Mutating a minibinder against a bacterial DUF4440 domain-containing protein

Target, a bacterial DUF4440 domain-containing protein: MITRKAMRPRDVANQISECITEGNMENILDFFHSDYLMSFPPTESPKSGLDTIKTSFQPFIDAKAKLISNVTGELINGDIALLQADWSIVDTQGNVMGEGASTEVLKQREDGSWQYFIDCPLGLPLINK

Starting binder: SRRERYEDNSLARFILYQVAYSIRRARRAGGDRSEEARRLALERYGPVASKYFDSPEEAVDFAEELVDQ

Predicted starting complex, target first:
Amino acid sequence: MITRKAMRPRDVANQISECITEGNMENILDFFHSDYLMSFPPTESPKSGLDTIKTSFQPFIDAKAKLISNVTGELINGDIALLQADWSIVDTQGNVMGEGASTEVLKQREDGSWQYFIDCPLGLPLINK
Amino acid sequence: SRRERYEDNSLARFILYQVAYSIRRARRAGGDRSEEARRLALERYGPVASKYFDSPEEAVDFAEELVDQ
Repeated sequence: MITRKAMRPRDVANQISECITEGNMENILDFFHSDYLMSFPPTESPKSGLDTIKTSFQPFIDAKAKLISNVTGELINGDIALLQADWSIVDTQGNVMGEGASTEVLKQREDGSWQYFIDCPLGLPLINK
Repeated sequence: SRRERYEDNSLARFILYQVAYSIRRARRAGGDRSEEARRLALERYGPVASKYFDSPEEAVDFAEELVDQ
């Protein structure tokens, strides 16, 4: 059963942060579009699929890490949103495990809620080799 | 090998990518001054790296290998 949704694109990361705290992987998965694509790290080929999401978030659930995200830019065109955010993930002692400035594309579902469609936690994939 | 141990741990792997990104950014800003990039990475990630690697220095060594590829 899905218990959390975000009705604004800028709220998705905060809802995911609550899901991490609750250990609710099934709800985390529902914040991602079925065709979701992630670029992380930007030096490797992009990844997709539910296993990518599970691999990314299960360790944070296990460590009881806290995701902190502050949307710094937003452009909404109908059912598509382009976001930029400053994010960090901290352990239970407040030590930084990771941080970055992300570029994110979200799509709106028929019920009005938003899902990640493209996520680039450290920016777009590098094209210069 | 020691790298294989870290490649099997998803959280250590995530932290390693973050350290590598930190080094890459510092080298670009500082004109490829490896000692300063290393110092900044140890300062920022040392505490968390100590939990998932044998030492923070080991994590940075692996991250430098990734950056230098």

All structures and binding effects described here are computed predictions, and none is an experimental measurement.

Candidate 1. With the starting binder as the reference, what does mutating its Ser10 to Pro do?

Result: The mutation is predicted to boost binding, and this candidate becomes the reference. Both serine and proline rest against target Pro59, so no new partner explains the gain. Proline may offer a better nonpolar match to that ring, or steady the beginning of the binder's second helix.

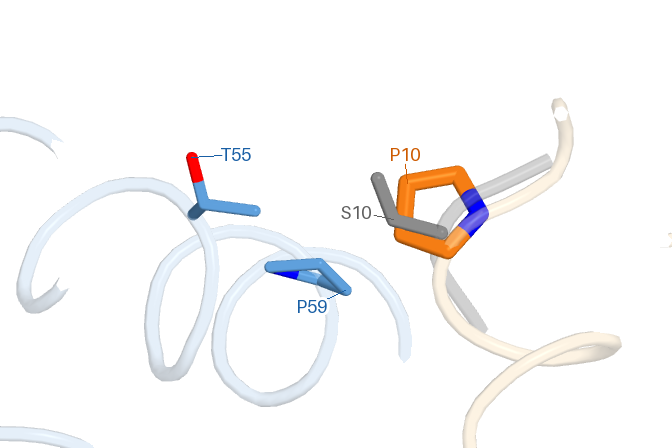
Binder Ser10 to Pro near target Thr55 and Pro59, with the old side chain in gray, the new one in orange and target residues in blue. Only one of the repeated predictions is pictured each time, with dashes for its possible hydrogen bonds; only those that persist from model to model count as bonds in the text.

Candidate 2. How does the binder fare with Tyr21 to His and Val48 to Ala together?

Result: It ranks better, and both mutations are kept. His21 meets target Leu122, as tyrosine does. In the third helix, Ala48 retains the contact with target Met97 and adds Asn95, while binder Ile15 now reaches Met97 too. A smaller residue at 48 may let the helices settle closer to the target, though neither mutation is tested alone.

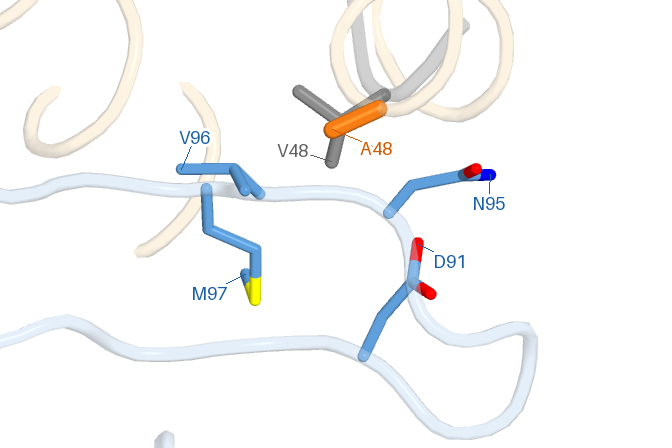
Binder Val48 to Ala, with target Asp91, Asn95, Val96 and Met97.

Candidate 3. What follows from mutating Ala48 to Glu?

Result: Predicted binding is far weaker, so Ala48 stays. Glutamate still touches target Met97, but gives up Asn95 and brings its negative charge close to target Asp91. Binder Phe14 also loses target Ile89, and binder Tyr45 loses Met97. Charge repulsion and extra bulk probably disturb the surrounding fit.

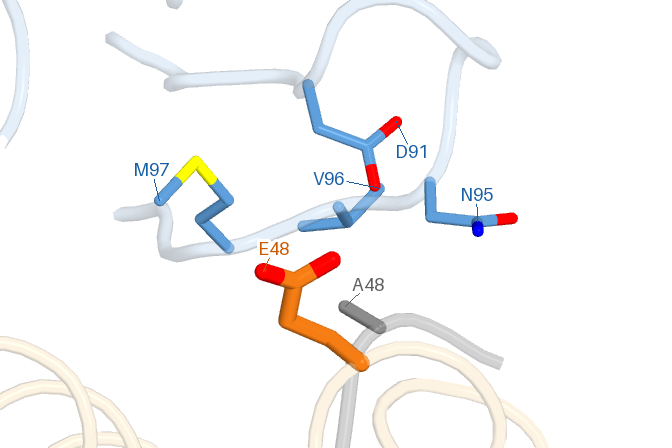
Binder Ala48 to Glu, with target Asp91, Asn95, Val96 and Met97.

Candidate 4. What is the effect of Gln18 to Asn, in the second helix?

Result: It is predicted to stabilize the complex, and Asn18 joins the reference. Both amides lie against target Gly98 and form a hydrogen bond to the backbone of target Glu99. These unchanged contacts leave the gain unexplained, although a side chain one carbon shorter may fit the space more easily.

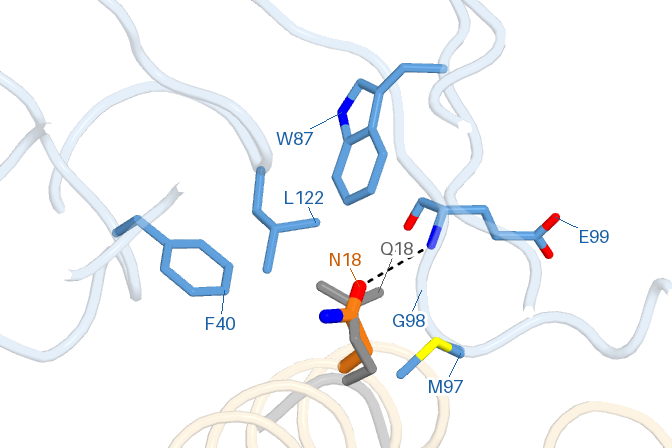
Binder Gln18 to Asn, with target residues including Trp87, Gly98 and Glu99.

Candidate 5. What happens when Phe14 to Met is paired with Pro47 to Arg?

Result: The candidate ranks far worse and is dropped. Met14 keeps target Phe60, Ile89 and Met97, but loses the ring's contacts with Phe40, Trp87 and Gly98. Arg47 stays against target Asn95 and adds a hydrogen bond to it, while binder Ala48 loses that neighbor. Removing a broad ring from an aromatic-rich pocket is the likelier cause, but Arg47 may share the blame.

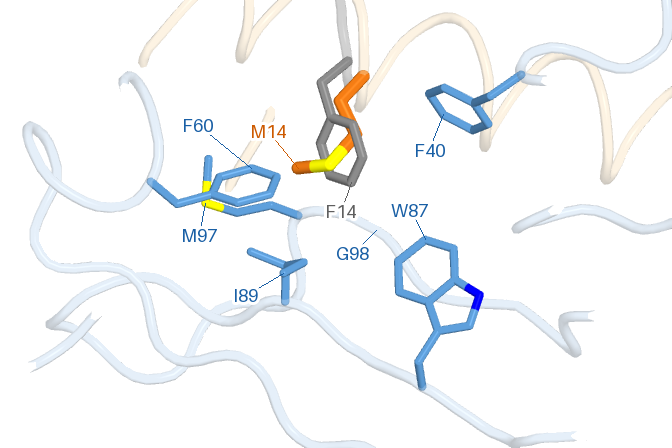
Binder Phe14 to Met, with target Phe40, Phe60, Trp87, Ile89, Met97 and Gly98.

Candidate 6. How does Pro47 to Gly compare with the reference?

Result: It ranks about the same, and Pro47 is retained. Lacking a side chain, glycine only grazes target Asn95, and binder Ala48 loses its contact with that residue too. Packing against this loop asparagine therefore seems to contribute little.

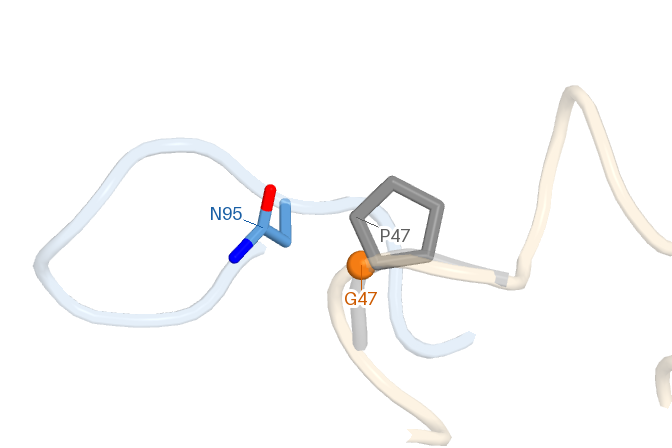
Binder Pro47 to Gly beside target Asn95.

Candidate 7. What does Asn18 to Val do?

Result: Predicted binding is essentially unchanged, and the reference keeps Asn18. Valine sits against target Gly98, but its side chain cannot hydrogen bond to the Glu99 backbone. Meanwhile, binder Tyr45 leaves target Met97 to touch and hydrogen bond with Glu99. Either the original bond matters little or the new one compensates.

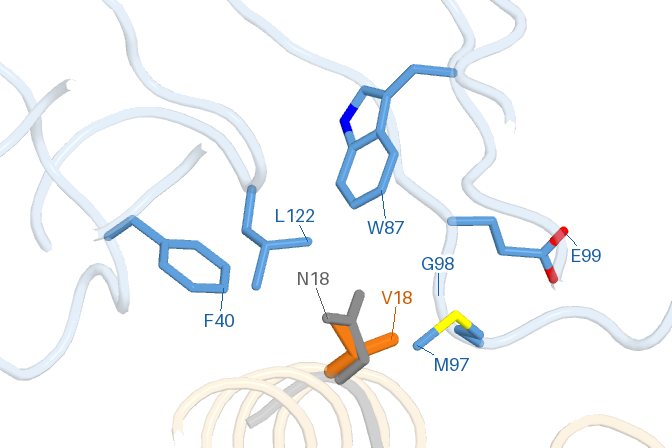
Binder Asn18 to Val, with target residues including Met97, Gly98 and Glu99.

Candidate 8. What comes of combining Asn18 to Gln, His21 to Tyr and Ala26 to Val?

Result: The combination is predicted to diminish binding and is set aside. Position 18 keeps its contacts with target Gly98 and Glu99, position 21 still meets target Leu122, and position 26 has no lasting partner either way. The contacts do not explain the decline, but restoring glutamine undoes candidate 4 and plausibly contributes.

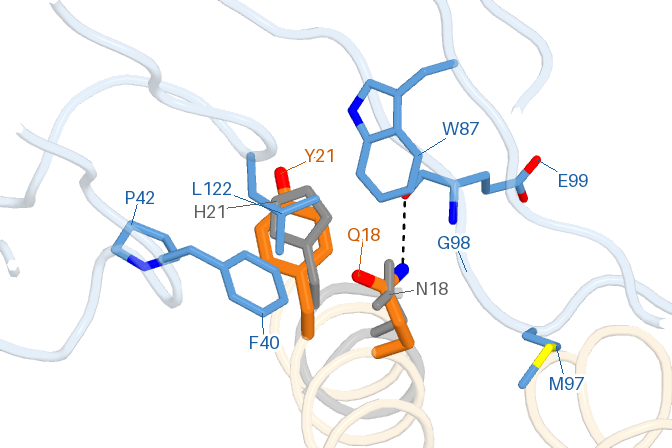
Binder Asn18 to Gln and His21 to Tyr, with target residues including Gly98, Glu99 and Leu122.

Candidate 9. How does the complex respond to Tyr45 to Phe, in the binder's third helix?

Result: Its predicted stability is about level, so Tyr45 remains. Tyrosine covers target Val96 and Met97, and phenylalanine reaches those along with Gly98 and Glu99. The hydroxyl appears dispensable, and the wider contact brings no evident benefit.

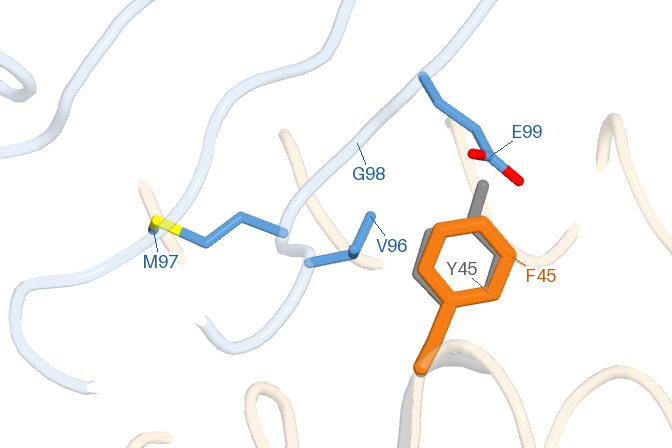
Binder Tyr45 to Phe, with target Val96, Met97, Gly98 and Glu99.

Candidate 10. What is the effect of Leu11 to Ile, early in the second helix?

Result: The ranking hardly moves, and Leu11 stays. Both isomers nestle against target Pro59, Phe60 and Met97, although the swap costs binder Tyr52 its contact with Met97. This hydrophobic patch seems to accept either branching pattern.

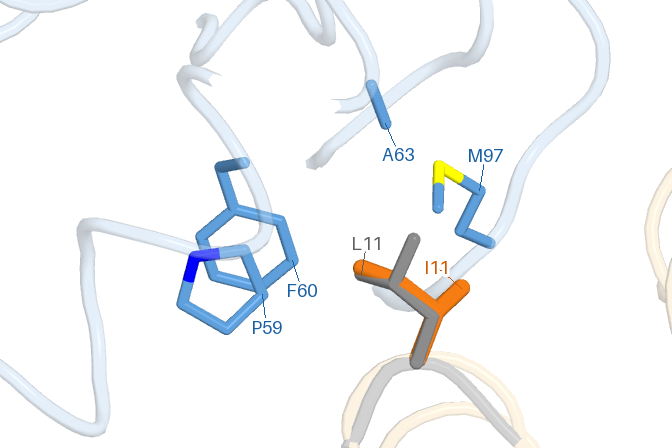
Binder Leu11 to Ile, with target Pro59, Phe60, Ala63 and Met97.

Candidate 11. What happens with Gln69 to Ala, at the binder's C terminus?

Result: Predicted binding is much the same, and the mutation is not carried forward. Neither residue makes lasting contact with the target, which fits the neutral outcome.

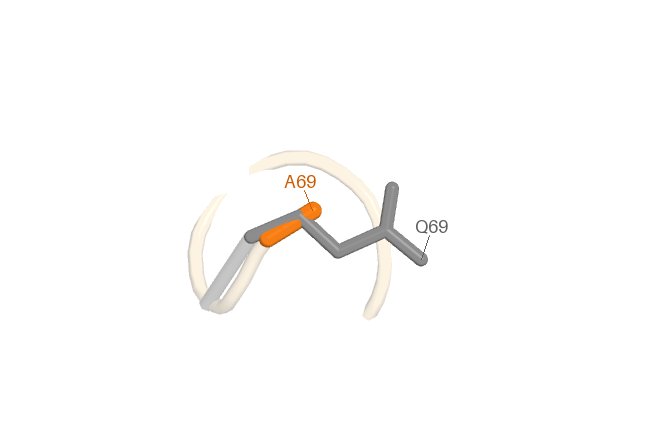
Binder Gln69 to Ala, with no target residue near enough to draw.

Candidate 12. How do Asn9 to His, Tyr17 to Ile and Ala26 to Val perform together?

Result: Predicted binding is stronger, and all three enter the reference. In the second helix, Ile17 keeps tyrosine's contacts with target Phe40 and Pro41 while giving up a hydrogen bond to target Glu44. Positions 9 and 26 do not steadily engage the target before or after. A compact hydrophobic residue may suit the Phe40 and Pro41 surface, but indirect effects from the other two mutations cannot be excluded.

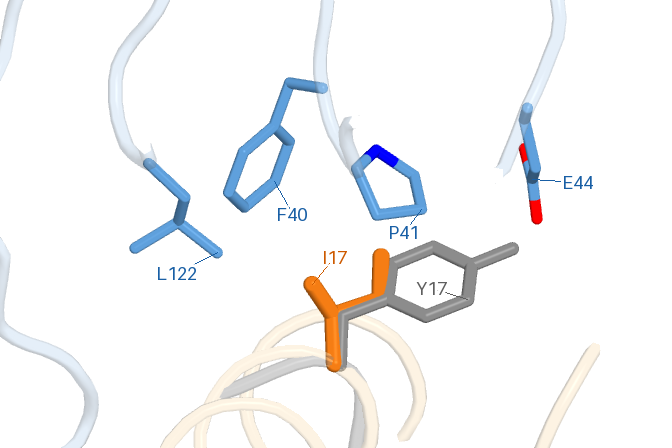
Binder Tyr17 to Ile, with target Phe40, Pro41, Glu44 and Leu122.

Candidate 13. What does Leu16 to Ala do in the same helix?

Result: It ranks level with the reference, which keeps Leu16. Neither side chain has a regular partner on the target. A close approach between two positive charges, binder Arg13 and target Lys47, disappears without an evident gain.

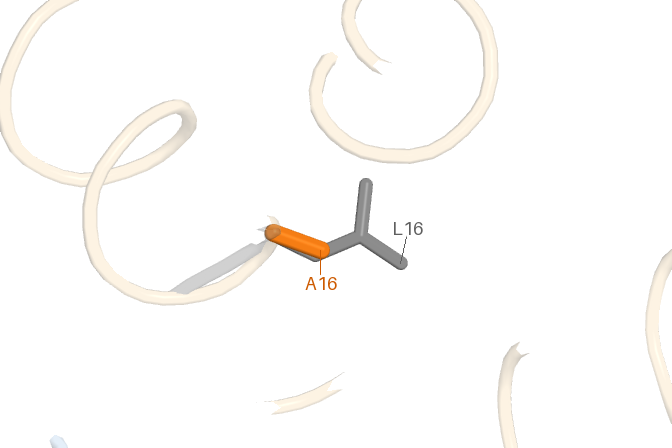
Binder Leu16 to Ala, with no target residue close enough to show.

Candidate 14. How does the binder fare with Ser34 to Asp plus Gln69 to Ala?

Result: The pair leaves predicted binding about where it is, and neither mutation is kept. Position 34, in the third helix, and position 69 both remain outside the interface, so the added negative charge has no obvious target partner.

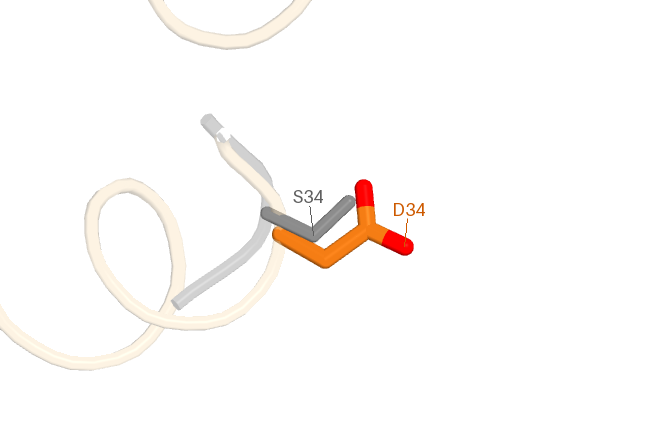
Binder Ser34 to Asp, with no target residue within drawing range.

Candidate 15. What does Pro47 to Gly do now that the reference carries His9, Ile17 and Val26?

Result: It again ranks about the same, and Pro47 stays. Contact with target Asn95 fades at binder position 47 and is lost at Ala48, while binder Tyr52 parts from target Met97. These contacts appear to be secondary.

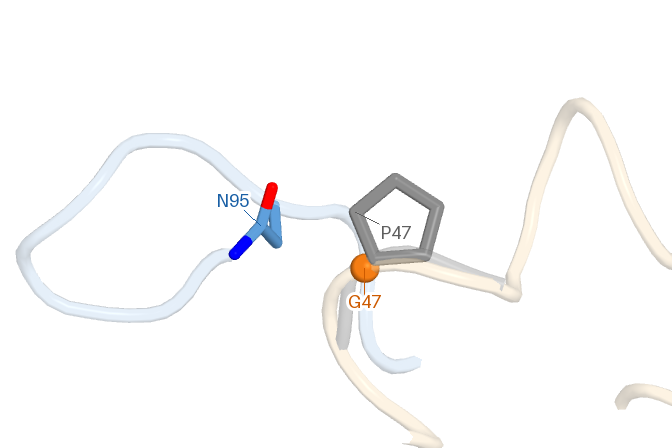
Binder Pro47 to Gly, shown with target Asn95.

Candidate 16. What follows from Arg44 to Phe together with Ala48 to Met?

Result: The pair is predicted to destabilize the complex severely and is discarded. Phe44 touches target Val96 and Glu99 but cannot replace arginine's salt bridge to Glu99. Met48 adds target Asp91 and Val96 to its neighbors, yet binder Ile15, Tyr45 and Tyr52 all lose target Met97. The longer side chain at 48 may wedge the surfaces apart, though its effect cannot be separated from that of the missing salt bridge.

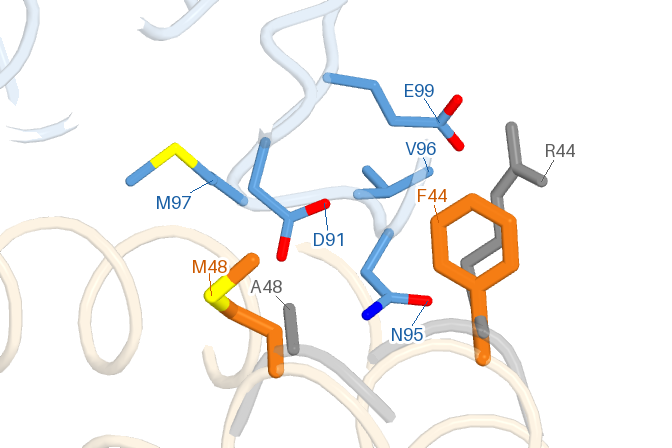
Binder Arg44 to Phe and Ala48 to Met, with target Asp91, Asn95, Val96, Met97 and Glu99.

Candidate 17. What is the effect of Glu7 to Met, in the first helix?

Result: Predicted binding is practically unaltered, and Glu7 remains. Neither the charged nor the nonpolar side chain stays in touch with the target, which probably explains the tolerance.

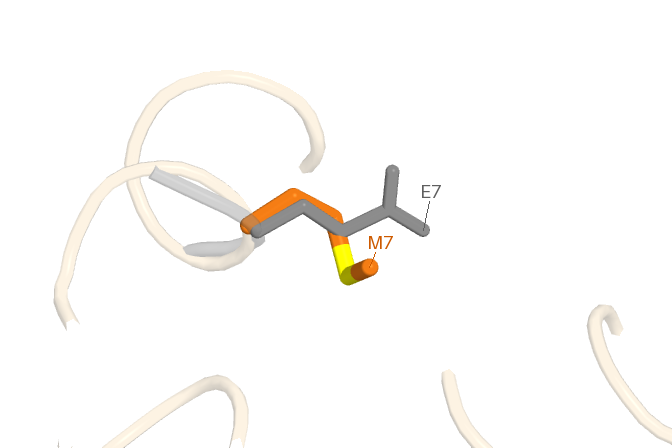
Binder Glu7 to Met, with no target residue near enough to appear.

The best design overall is candidate 12, which ranks far better than the starting binder and has a confidently predicted interface. It carries Asn9 to His, Ser10 to Pro, Tyr17 to Ile, Gln18 to Asn, Tyr21 to His, Ala26 to Val and Val48 to Ala.

Final binder: SRRERYEDHPLARFILINVAHSIRRVRRAGGDRSEEARRLALERYGPAASKYFDSPEEAVDFAEELVDQ

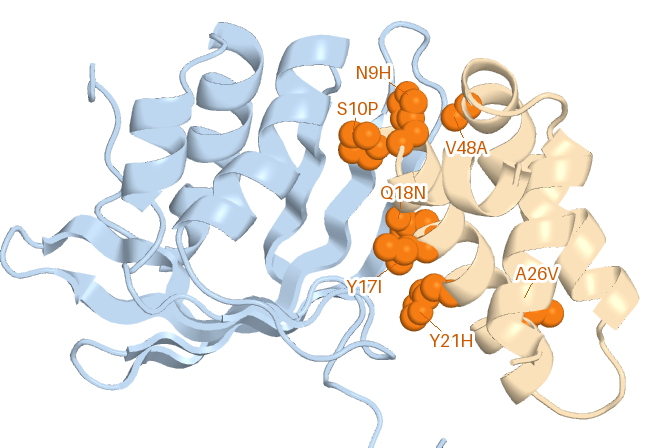
The whole final complex, with the target in pale blue, the binder in pale orange and side chains that differ from the start as orange spheres.

For this target, the predictions favor a hydrophobic face on the binder's second helix. An aromatic Phe14 sits among target Phe40, Phe60, Trp87 and Ile89, flanked by Leu or Ile at binder position 11 and by Pro10 against target Pro59. At position 18, beside target Gly98, they favor a short side chain, Asn or Val, over Gln. Binder Ile17 on target Phe40 and Pro41, and binder His21 on target Leu122, are supported only as parts of combined mutations.

On the third helix, the predictions favor a small Ala48 and accept Tyr or Phe at 45, with target Met97 enclosed by these residues and binder Leu11, Phe14, Ile15 and Tyr52. A positive Arg44 opposite target Glu99 looks worth preserving, while position 47 tolerates Pro or Gly. The clearest thing to avoid is glutamate at 48, next to target Asp91. With less certainty, the predictions also argue against other bulky residues at 48, removing the ring at 14 and breaking the salt bridge at 44.